Target, a putative PIN-family toxin from a bacterial toxin-antitoxin system: MLIVLDTSVLVAAMRSRSGASHHLLRQLPSPKFRPALSVALYMEWQAVLTRPEHVPAGVDVAQMQGFLRYLASLAHLQDVYYLWRPFLRDADDDMVLECAVASASRYIITHNTRDFRGTSAFGIQALTPAEFLNLLESTP

Starting nanobody: QLQLVESGGGLVQAGGSLRLSCTASGSVYMMGWFRQGPGKEREFVAVIYRDGGDTYYVDSVKGRFTISRDNAKNTLYLQMNSLKSEDTAVYYCAAARQDFLFWAYWGKGTRVTVSS

The two are predicted to dock like this:
Amino acid sequence: MLIVLDTSVLVAAMRSRSGASHHLLRQLPSPKFRPALSVALYMEWQAVLTRPEHVPAGVDVAQMQGFLRYLASLAHLQDVYYLWRPFLRDADDDMVLECAVASASRYIITHNTRDFRGTSAFGIQALTPAEFLNLLESTP
Amino acid sequence: QLQLVESGGGLVQAGGSLRLSCTASGSVYMMGWFRQGPGKEREFVAVIYRDGGDTYYVDSVKGRFTISRDNAKNTLYLQMNSLKSEDTAVYYCAAARQDFLFWAYWGKGTRVTVSS
């Protein structure tokens, strides 16, 4: 299945090796799910994850950039046309929703599920990493 | 520290085949191949998990390249068929630990040149 990873998931994965975000990213590549990714979302990943406060100890910026390129190479790369704006409260969240709609992704994975209220109108459900991991475990 | 040693690079004609090998000094959870073409960033090629069941390929090589591993020998392979000039690159063996997201271990690379 296709999903969209909000930037908050990557940030949380860098802060804790024991958290759900880290465990989810460690499953990639997966036979059960594949991330969908637009140019806009990828540019946000690069801008946010290369900030010093988000780069983990023992990792430099070049290694972070290489990791993001690796994730992009695993992803379904999706062209997005901005037909849905404004829909959500934050324009940056509209970028995530537009990637999910264009790719026909089933889930948006985010720590900010409240920011994605109303996405069910597009057949898309916002889940936390913990909720999504639980869903994966219930699928044989 | 884990050591990775590649071999099997060389010059080959377009449409030809080549098999790369990488020997690891110990057991690793996930191994993969990356490549760096002239003037390009290093890019992902293929990955295989320790148990040899799950493999993934970048779309540009899917159906042409086959990754495999022999856990008894701690050796990773890349069978490259139907080679194209755009496959010309230095090929790197890489490994990742189970508890870490980043590719932490890298070989020195082996050069593959595909001639027309």
């Amino acid at each position: 299945m296709l999903i969209v990873l909000d930037t908050s998931v990557l940030v949380a994965a860098m802060r804790s090796r024991s958290g759900a975000s880290h465990h989810l990213l460690r499953q990639l590549p997966s036979p059960k799910f594949r991330p969908a990714l637009s140019v806009a979302l990828y540019m946000e990943w690069q801008a946010v994850l290369t900030r010093p406060e988000h780069v983990p100890a023992g990792v430099d910026v070049a290694q972070m950039q290489g990791f993001l390129r690796y994730l992009a190479s695993l992803a379904h790369l999706q062209d997005v046309y901005y037909l849905w704006r404004p829909f959500l409260r934050d324009a940056d969240d509209d970028m995530v929703l537009e990637c999910a709609v264009a790719s026909a992704s089933r889930y948006i994975i985010t720590h900010n599920t409240r920011d994605f209220r109303g996405t069910s109108a597009f057949g898309i459900q916002a889940l936390t990493p913990a909720e999504f991991l639980n869903l994966l475990e219930s699928t044989p | 520290q884990l050591q990775l040693v590649e071999s099997g690079g060389g010059l080959v004609q377009a449409g030809g085949s080549l098999r790369l090998s990488c020997t690891a000094s110990g057991s690793v959870y996930m191994m993969g191949w990356f490549r760096q073409g002239p003037g390009k960033e290093r890019e992902f090629v293929a990955v295989i998990y320790r148990d040899g069941g799950d493999t993934y390929y970048v779309d540009s090589v899917k159906g042409r390249f086959t990754i495999s591993r022999d856990n008894a020998k701690n050796t990773l392979y890349l069978q490259m068929n139907s080679l194209k000039s755009e496959d010309t690159a230095v090929y790197y063996c890489a490994a990742a630990r189970q508890d870490f997201l980043f590719w932490a271990y890298w070989g020195k690379g082996t050069r593959v040149t595909v001639s027309s």

The site was mostly helical, with hydrophobic target residues (Met14, Leu25, Phe67, Tyr70, Leu74) alongside Arg17, Arg26 and loops bearing Pro29 and Val59. The binder engaged it through its framework and its third antigen-binding loop, around positions 98 to 103. Numbering is sequential along each chain, and all mutations were in the binder. Every structure and outcome here was predicted, not measured.

## Mutant 1

For binding to the target, tyrosine 49 to arginine, leucine 101 to phenylalanine and tryptophan 103 to leucine were together predicted to be detrimental. Binder Tyr49 had hydrogen-bonded to the backbone of target Gln27 and Pro29, while Trp103 lay against target Tyr70. No reliable complex emerged to show which change mattered.

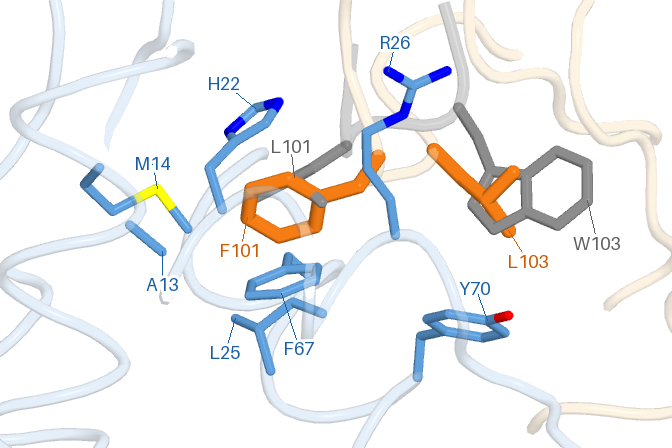
Leucine 101 to phenylalanine and tryptophan 103 to leucine (old side chains gray, new orange), with target residues including Phe67 and Tyr70 in blue. Only one of the repeated predictions is pictured each time, with dashes for its possible hydrogen bonds; the discussion ignores those that don't recur across predictions.

## Mutant 2

Glutamine 98 to glutamate with leucine 101 to phenylalanine gave a predicted loss of affinity. Binder Gln98 had bonded to target Arg26 through its backbone, and Leu101 had nestled among target His22, Leu25, Arg26 and Phe67. The mutant's placement was too uncertain to explain the loss.

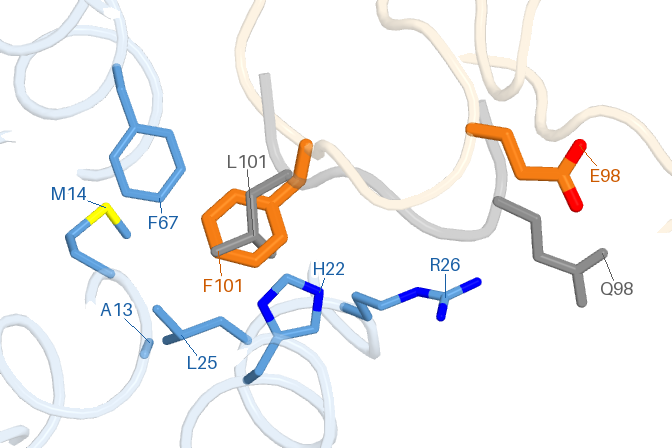
Leucine 101 to phenylalanine and glutamine 98 to glutamate, near target His22 and Arg26.

## Mutant 3

With glutamine 98 to glutamate, leucine 101 to phenylalanine and phenylalanine 102 to leucine, predicted binding moved sharply downward. Binder Phe102 had reached target Met14, Pro56, Val59, Met64 and Phe67. Shrinking it probably compounded the previous mutant's weakness, though no dependable structure confirmed this.

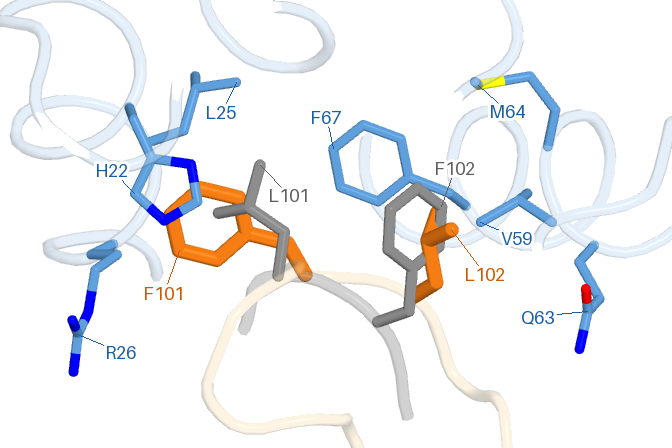
Leucine 101 to phenylalanine and phenylalanine 102 to leucine, near target Val59 and Phe67.

## Mutant 4

Against the running best, arginine 97 to glutamate, phenylalanine 100 to leucine and leucine 101 to tryptophan together ranked far lower for predicted binding. Binder Arg97 had lacked a steady partner, whereas Phe100 had rested on target Arg17. Tryptophan may have crowded position 101, but the complex was uncertain and no mutation was isolated.

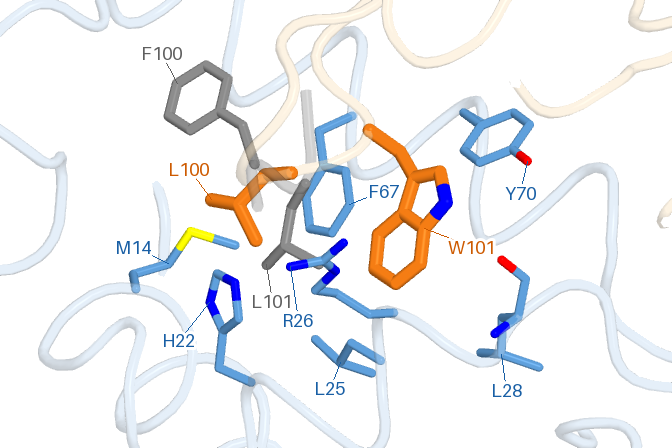
Leucine 101 to tryptophan and phenylalanine 100 to leucine, near target His22 and Phe67.

## Mutant 5

Tryptophan 103 to aspartate was strongly detrimental to predicted binding, leaving no credible docking. A small, charged side chain presumably could not replace the aromatic surface that had covered target Tyr70.

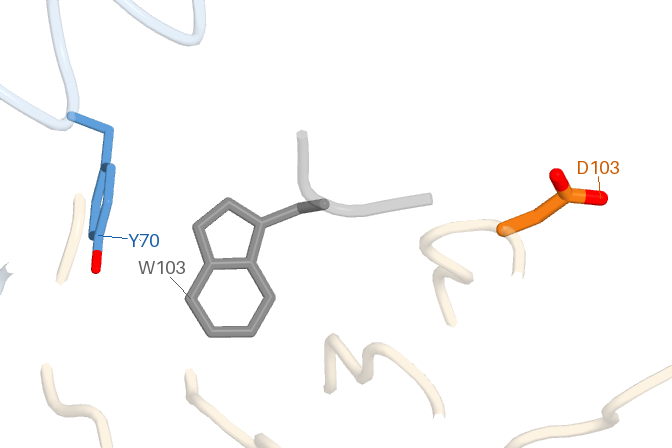
Tryptophan 103 to aspartate beside target Tyr70, overlaid on the earlier pose.

## Mutant 6

For glutamine 98 to tyrosine, aspartate 99 to glutamine and phenylalanine 102 to threonine, the predicted outcome was a loss of affinity. Binder Asp99 had only grazed the target, so removing the well-packed Phe102 ring was a likelier cause, although the mutant could not be placed reliably.

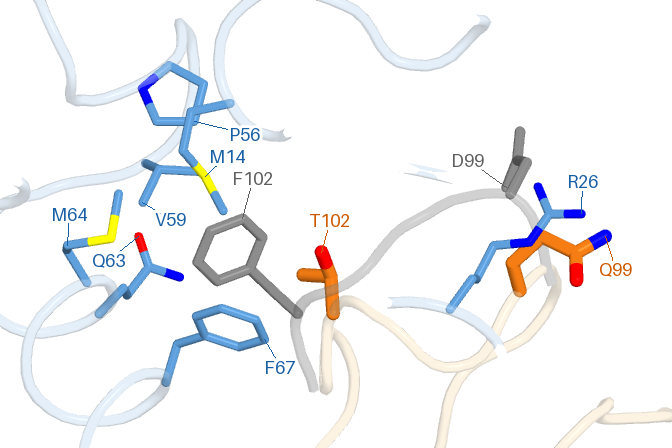
Phenylalanine 102 to threonine and aspartate 99 to glutamine, overlaid on the earlier pose near target Arg26 and Phe67.

## Mutant 7

Phenylalanine 100 to tryptophan moved predicted binding upward and became the running best. Binder Trp100 kept the contact with target Arg17, reached target Val59 and formed a backbone hydrogen bond to target Arg26. The broad, electron-rich indole plausibly suited arginine's positive charge.

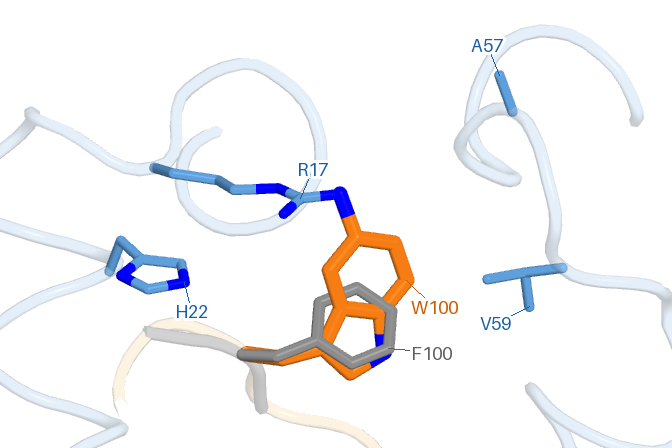
Phenylalanine 100 to tryptophan, near target Arg17, His22 and Val59.

## Mutant 8

Benchmarked against the running best, tyrosine 49 to lysine, glutamine 98 to glutamate and phenylalanine 102 to leucine together ranked higher for predicted binding and were kept. Binder Tyr49 had by then only brushed the target; Lys49 restored hydrogen bonds to the backbone of target Gln27 and Pro29. Glu98 retained the backbone bond to target Arg26, Leu102 covered just target Val59 and Phe67, and Trp100 shifted from target Val59 to His22. Lysine's fit to backbone carbonyls was a plausible but unisolated cause.

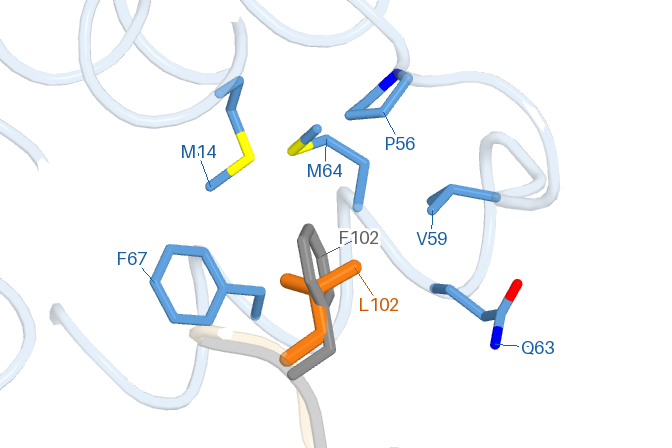
Phenylalanine 102 to leucine, near target Met14, Val59 and Phe67.

## Mutant 9

Valine 47 to tyrosine, lysine 49 to glutamate and leucine 102 to serine were jointly very detrimental to predicted binding. No trustworthy complex resulted, but each was suspect: tyrosine could crowd target Pro29, glutamate cannot donate lysine's hydrogen bonds, and serine offers little hydrophobic surface.

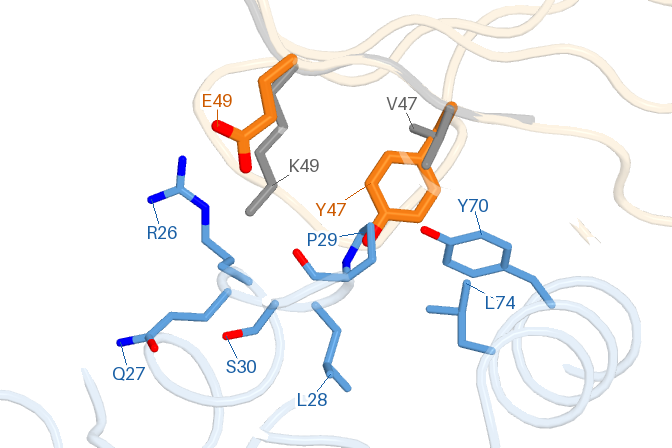
Lysine 49 to glutamate and valine 47 to tyrosine, overlaid on the earlier pose near target Gln27 and Pro29.

## Mutant 10

Leucine 101 to phenylalanine produced essentially no change in predicted affinity and was not kept. The ring preserved leucine's contacts and added target Ala13, suggesting that this pocket accommodated either residue.

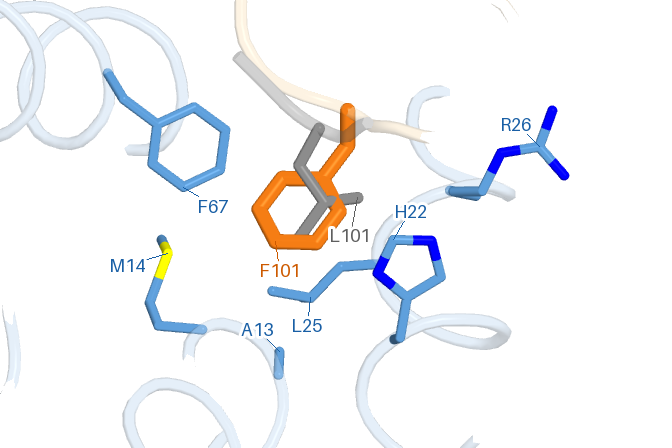
Leucine 101 to phenylalanine, among target Ala13, Leu25 and Phe67.

## Mutant 11

For glutamate 98 to tryptophan, the direction of predicted binding was downward. The backbone bond to target Arg26 survived, but binder Phe34 left target Tyr70, while binder Tyr56 gained a bond to the backbone of target Ser73. The bulky ring may have shifted the framework, or the negative charge near the arginine may have been missed.

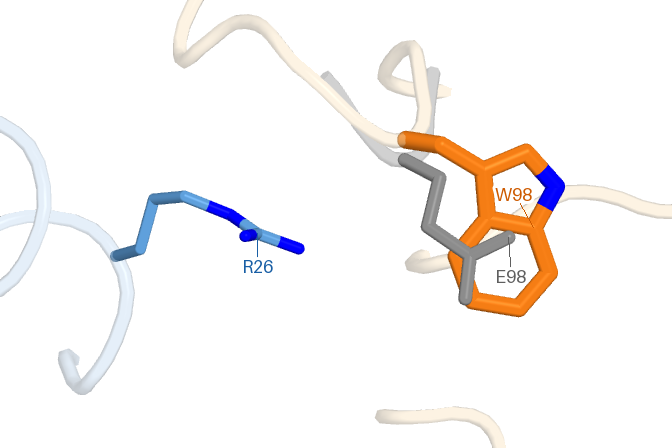
Glutamate 98 to tryptophan, beside target Arg26.

## Mutant 12

Compared with the running best, valine 47 to isoleucine with glutamate 98 to tyrosine ranked far lower for predicted binding. The original residues had met target Pro29 and Arg26, respectively. Both replacements added bulk, but without a reliable structure the cause stayed open.

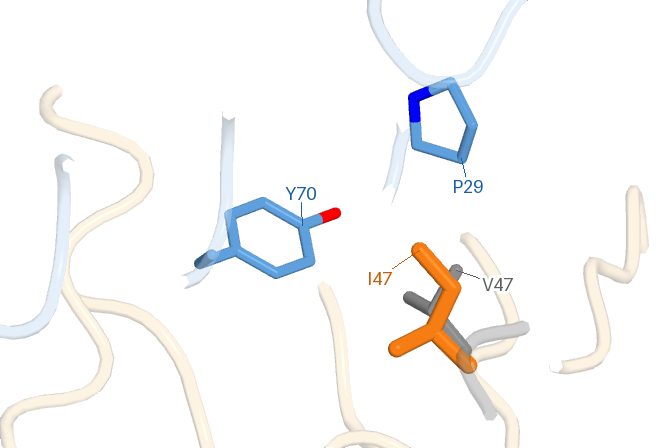
Valine 47 to isoleucine, near target Pro29 and Tyr70.

## Mutant 13

Tyrosine 56 to phenylalanine with leucine 101 to phenylalanine was beneficial for predicted binding, and both were carried forward. Binder Phe56 gave up hydrogen bonds to target Arg34 and the Leu74 backbone, but packed against both residues and target Pro29. Phe101 again reached target Ala13, and new hydrogen bonds joined binder Tyr29 to target Arg26 and binder Asp99 to target His22. Since Phe101 alone had been neutral, removing the hydroxyl at 56 probably helped, alone or in combination.

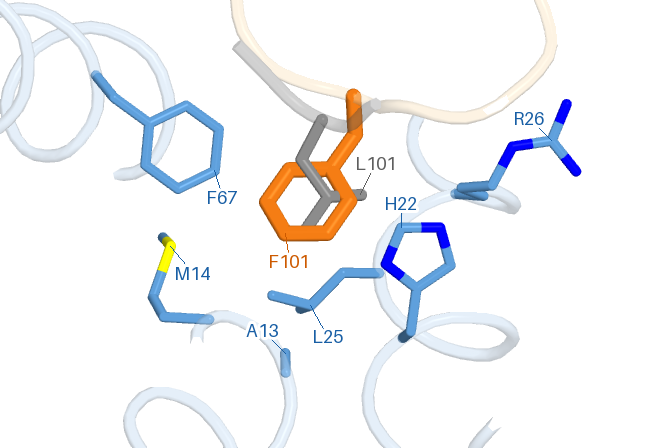
Leucine 101 to phenylalanine, among target Ala13, Met14 and His22.

## Mutant 14

Tyrosine 29 to phenylalanine, phenylalanine 56 to tyrosine and tryptophan 103 to phenylalanine brought a predicted loss of affinity. Binder Phe29 stayed against target Arg26 without the hydrogen bond, and Phe103 still met target Tyr70. Binder Tyr56 regained its hydrogen bonds, again hinting that they did not repay the cost of burying a hydroxyl.

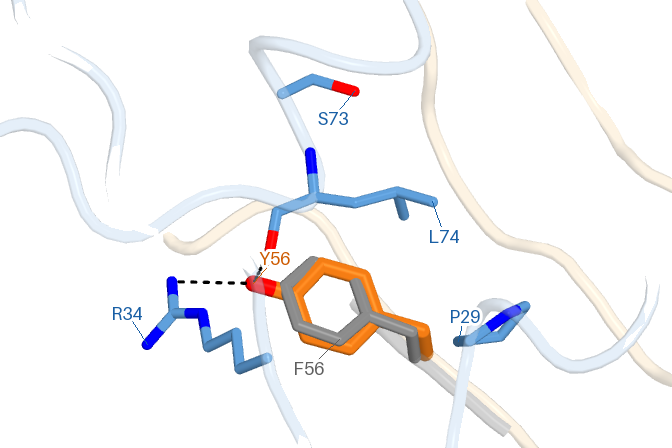
Phenylalanine 56 to tyrosine, near target Pro29, Arg34 and Leu74.

## Mutant 15

Lysine 49 to threonine, phenylalanine 101 to leucine and leucine 102 to isoleucine sent predicted binding steeply downward. Binder Thr49 lost steady contact, probably being too short to reach the target backbone. Leu101 released target Ala13 and Met14, while Ile102 added target Gln63. Their separate effects were unresolved.

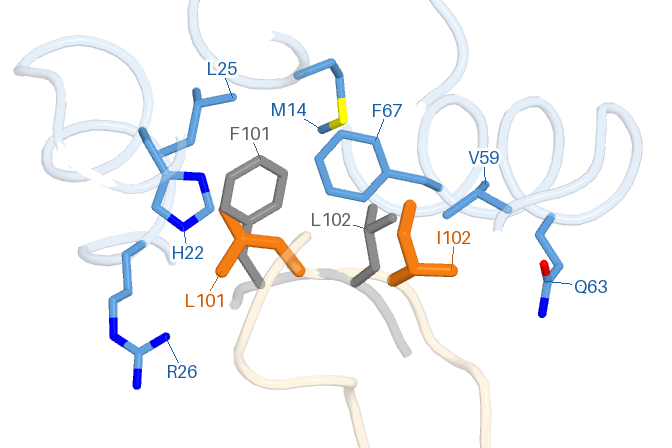
Phenylalanine 101 to leucine and leucine 102 to isoleucine, near target Met14, Gln63 and Phe67.

## Mutant 16

Tyrosine 29 to phenylalanine, tryptophan 103 to phenylalanine and alanine 104 to leucine together ranked above the running best for predicted binding and replaced it. Binder Ala104 had made no lasting contact; Leu104 reached target Val59 and Gln63, and Leu102 gained target Met14. The other two mutations kept their packing and had appeared in mutant 14, making the added leucine the likeliest contributor, though it was never tested alone.

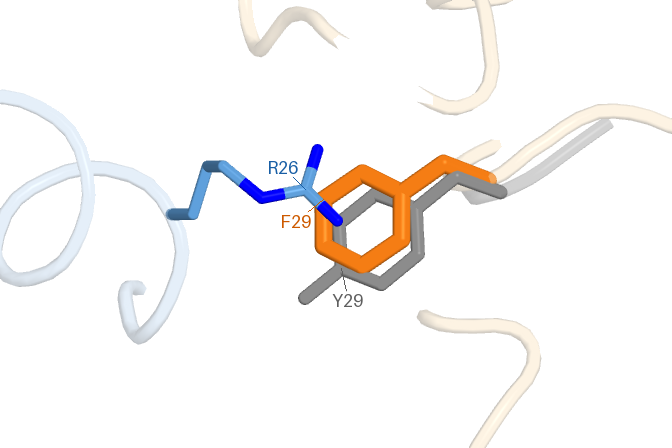
Tyrosine 29 to phenylalanine, beside target Arg26.

## Mutant 17

For predicted binding, valine 47 to isoleucine with lysine 49 to tyrosine was severely detrimental, and no convincing complex formed. Both original residues had pressed against target Pro29, so added bulk may have disrupted that fit and the neighboring hydrogen bonds.

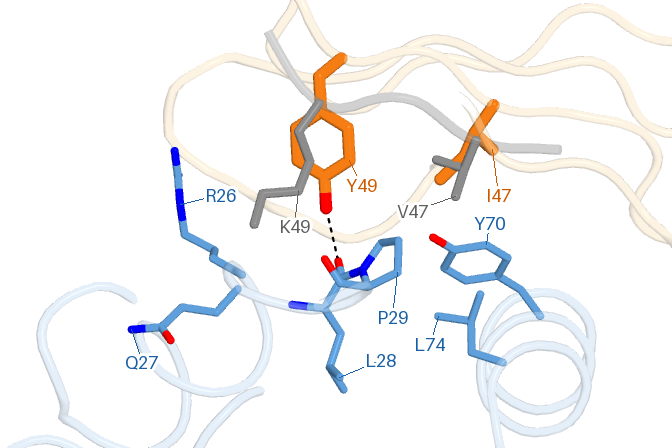
Lysine 49 to tyrosine and valine 47 to isoleucine, near target Gln27 and Pro29.

## Mutant 18

For phenylalanine 29 to tryptophan, methionine 30 to valine and leucine 102 to glycine, the prediction was a loss of affinity. Binder Trp29 still met target Arg26, and position 30 remained peripheral. Gly102 lost target Met14 and Val59 and scarcely reached Phe67, probably the main cost. Binder contacts with target Arg17, His22 and Tyr70 also thinned.

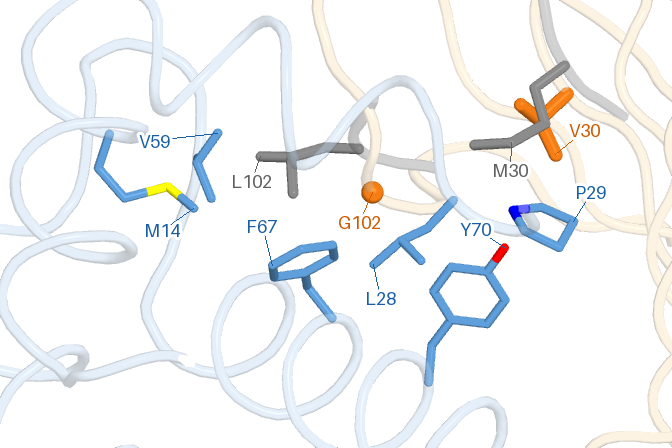
Leucine 102 to glycine and methionine 30 to valine, near target Met14, Phe67 and Tyr70.

## The final design

Mutant 16 was the overall best, with a confidently modelled interface and predicted binding far above the start.

Final sequence: QLQLVESGGGLVQAGGSLRLSCTASGSVFMMGWFRQGPGKEREFVAVIKRDGGDTFYVDSVKGRFTISRDNAKNTLYLQMNSLKSEDTAVYYCAAAREDWFLFLYWGKGTRVTVSS

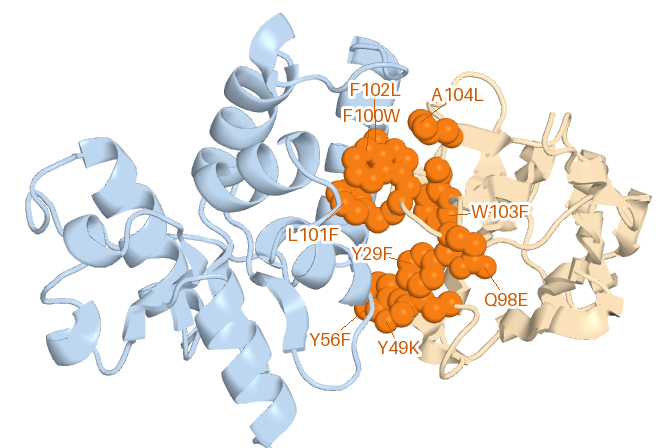
The final complex, with the target pale blue, the binder pale orange and mutated side chains as orange spheres.

The predictions favored a hydrophobic run at binder positions 100 to 104: tryptophan at 100 against target Arg17, phenylalanine or leucine at 101 and 102 around target Phe67, an aromatic at 103 on target Tyr70, and leucine at 104 against target Val59. Around target Pro29, they favored compact valine at 47, lysine at 49 donating hydrogen bonds to the backbone, and phenylalanine over tyrosine at 56. Binder Phe34 and Phe44, never varied, also covered target Tyr70.

The clearest things to avoid were aspartate at 103 and tryptophan at 98, each tested alone. Combined mutations also argued against larger residues at 47, short or acidic ones at 49, and small or polar ones at 102.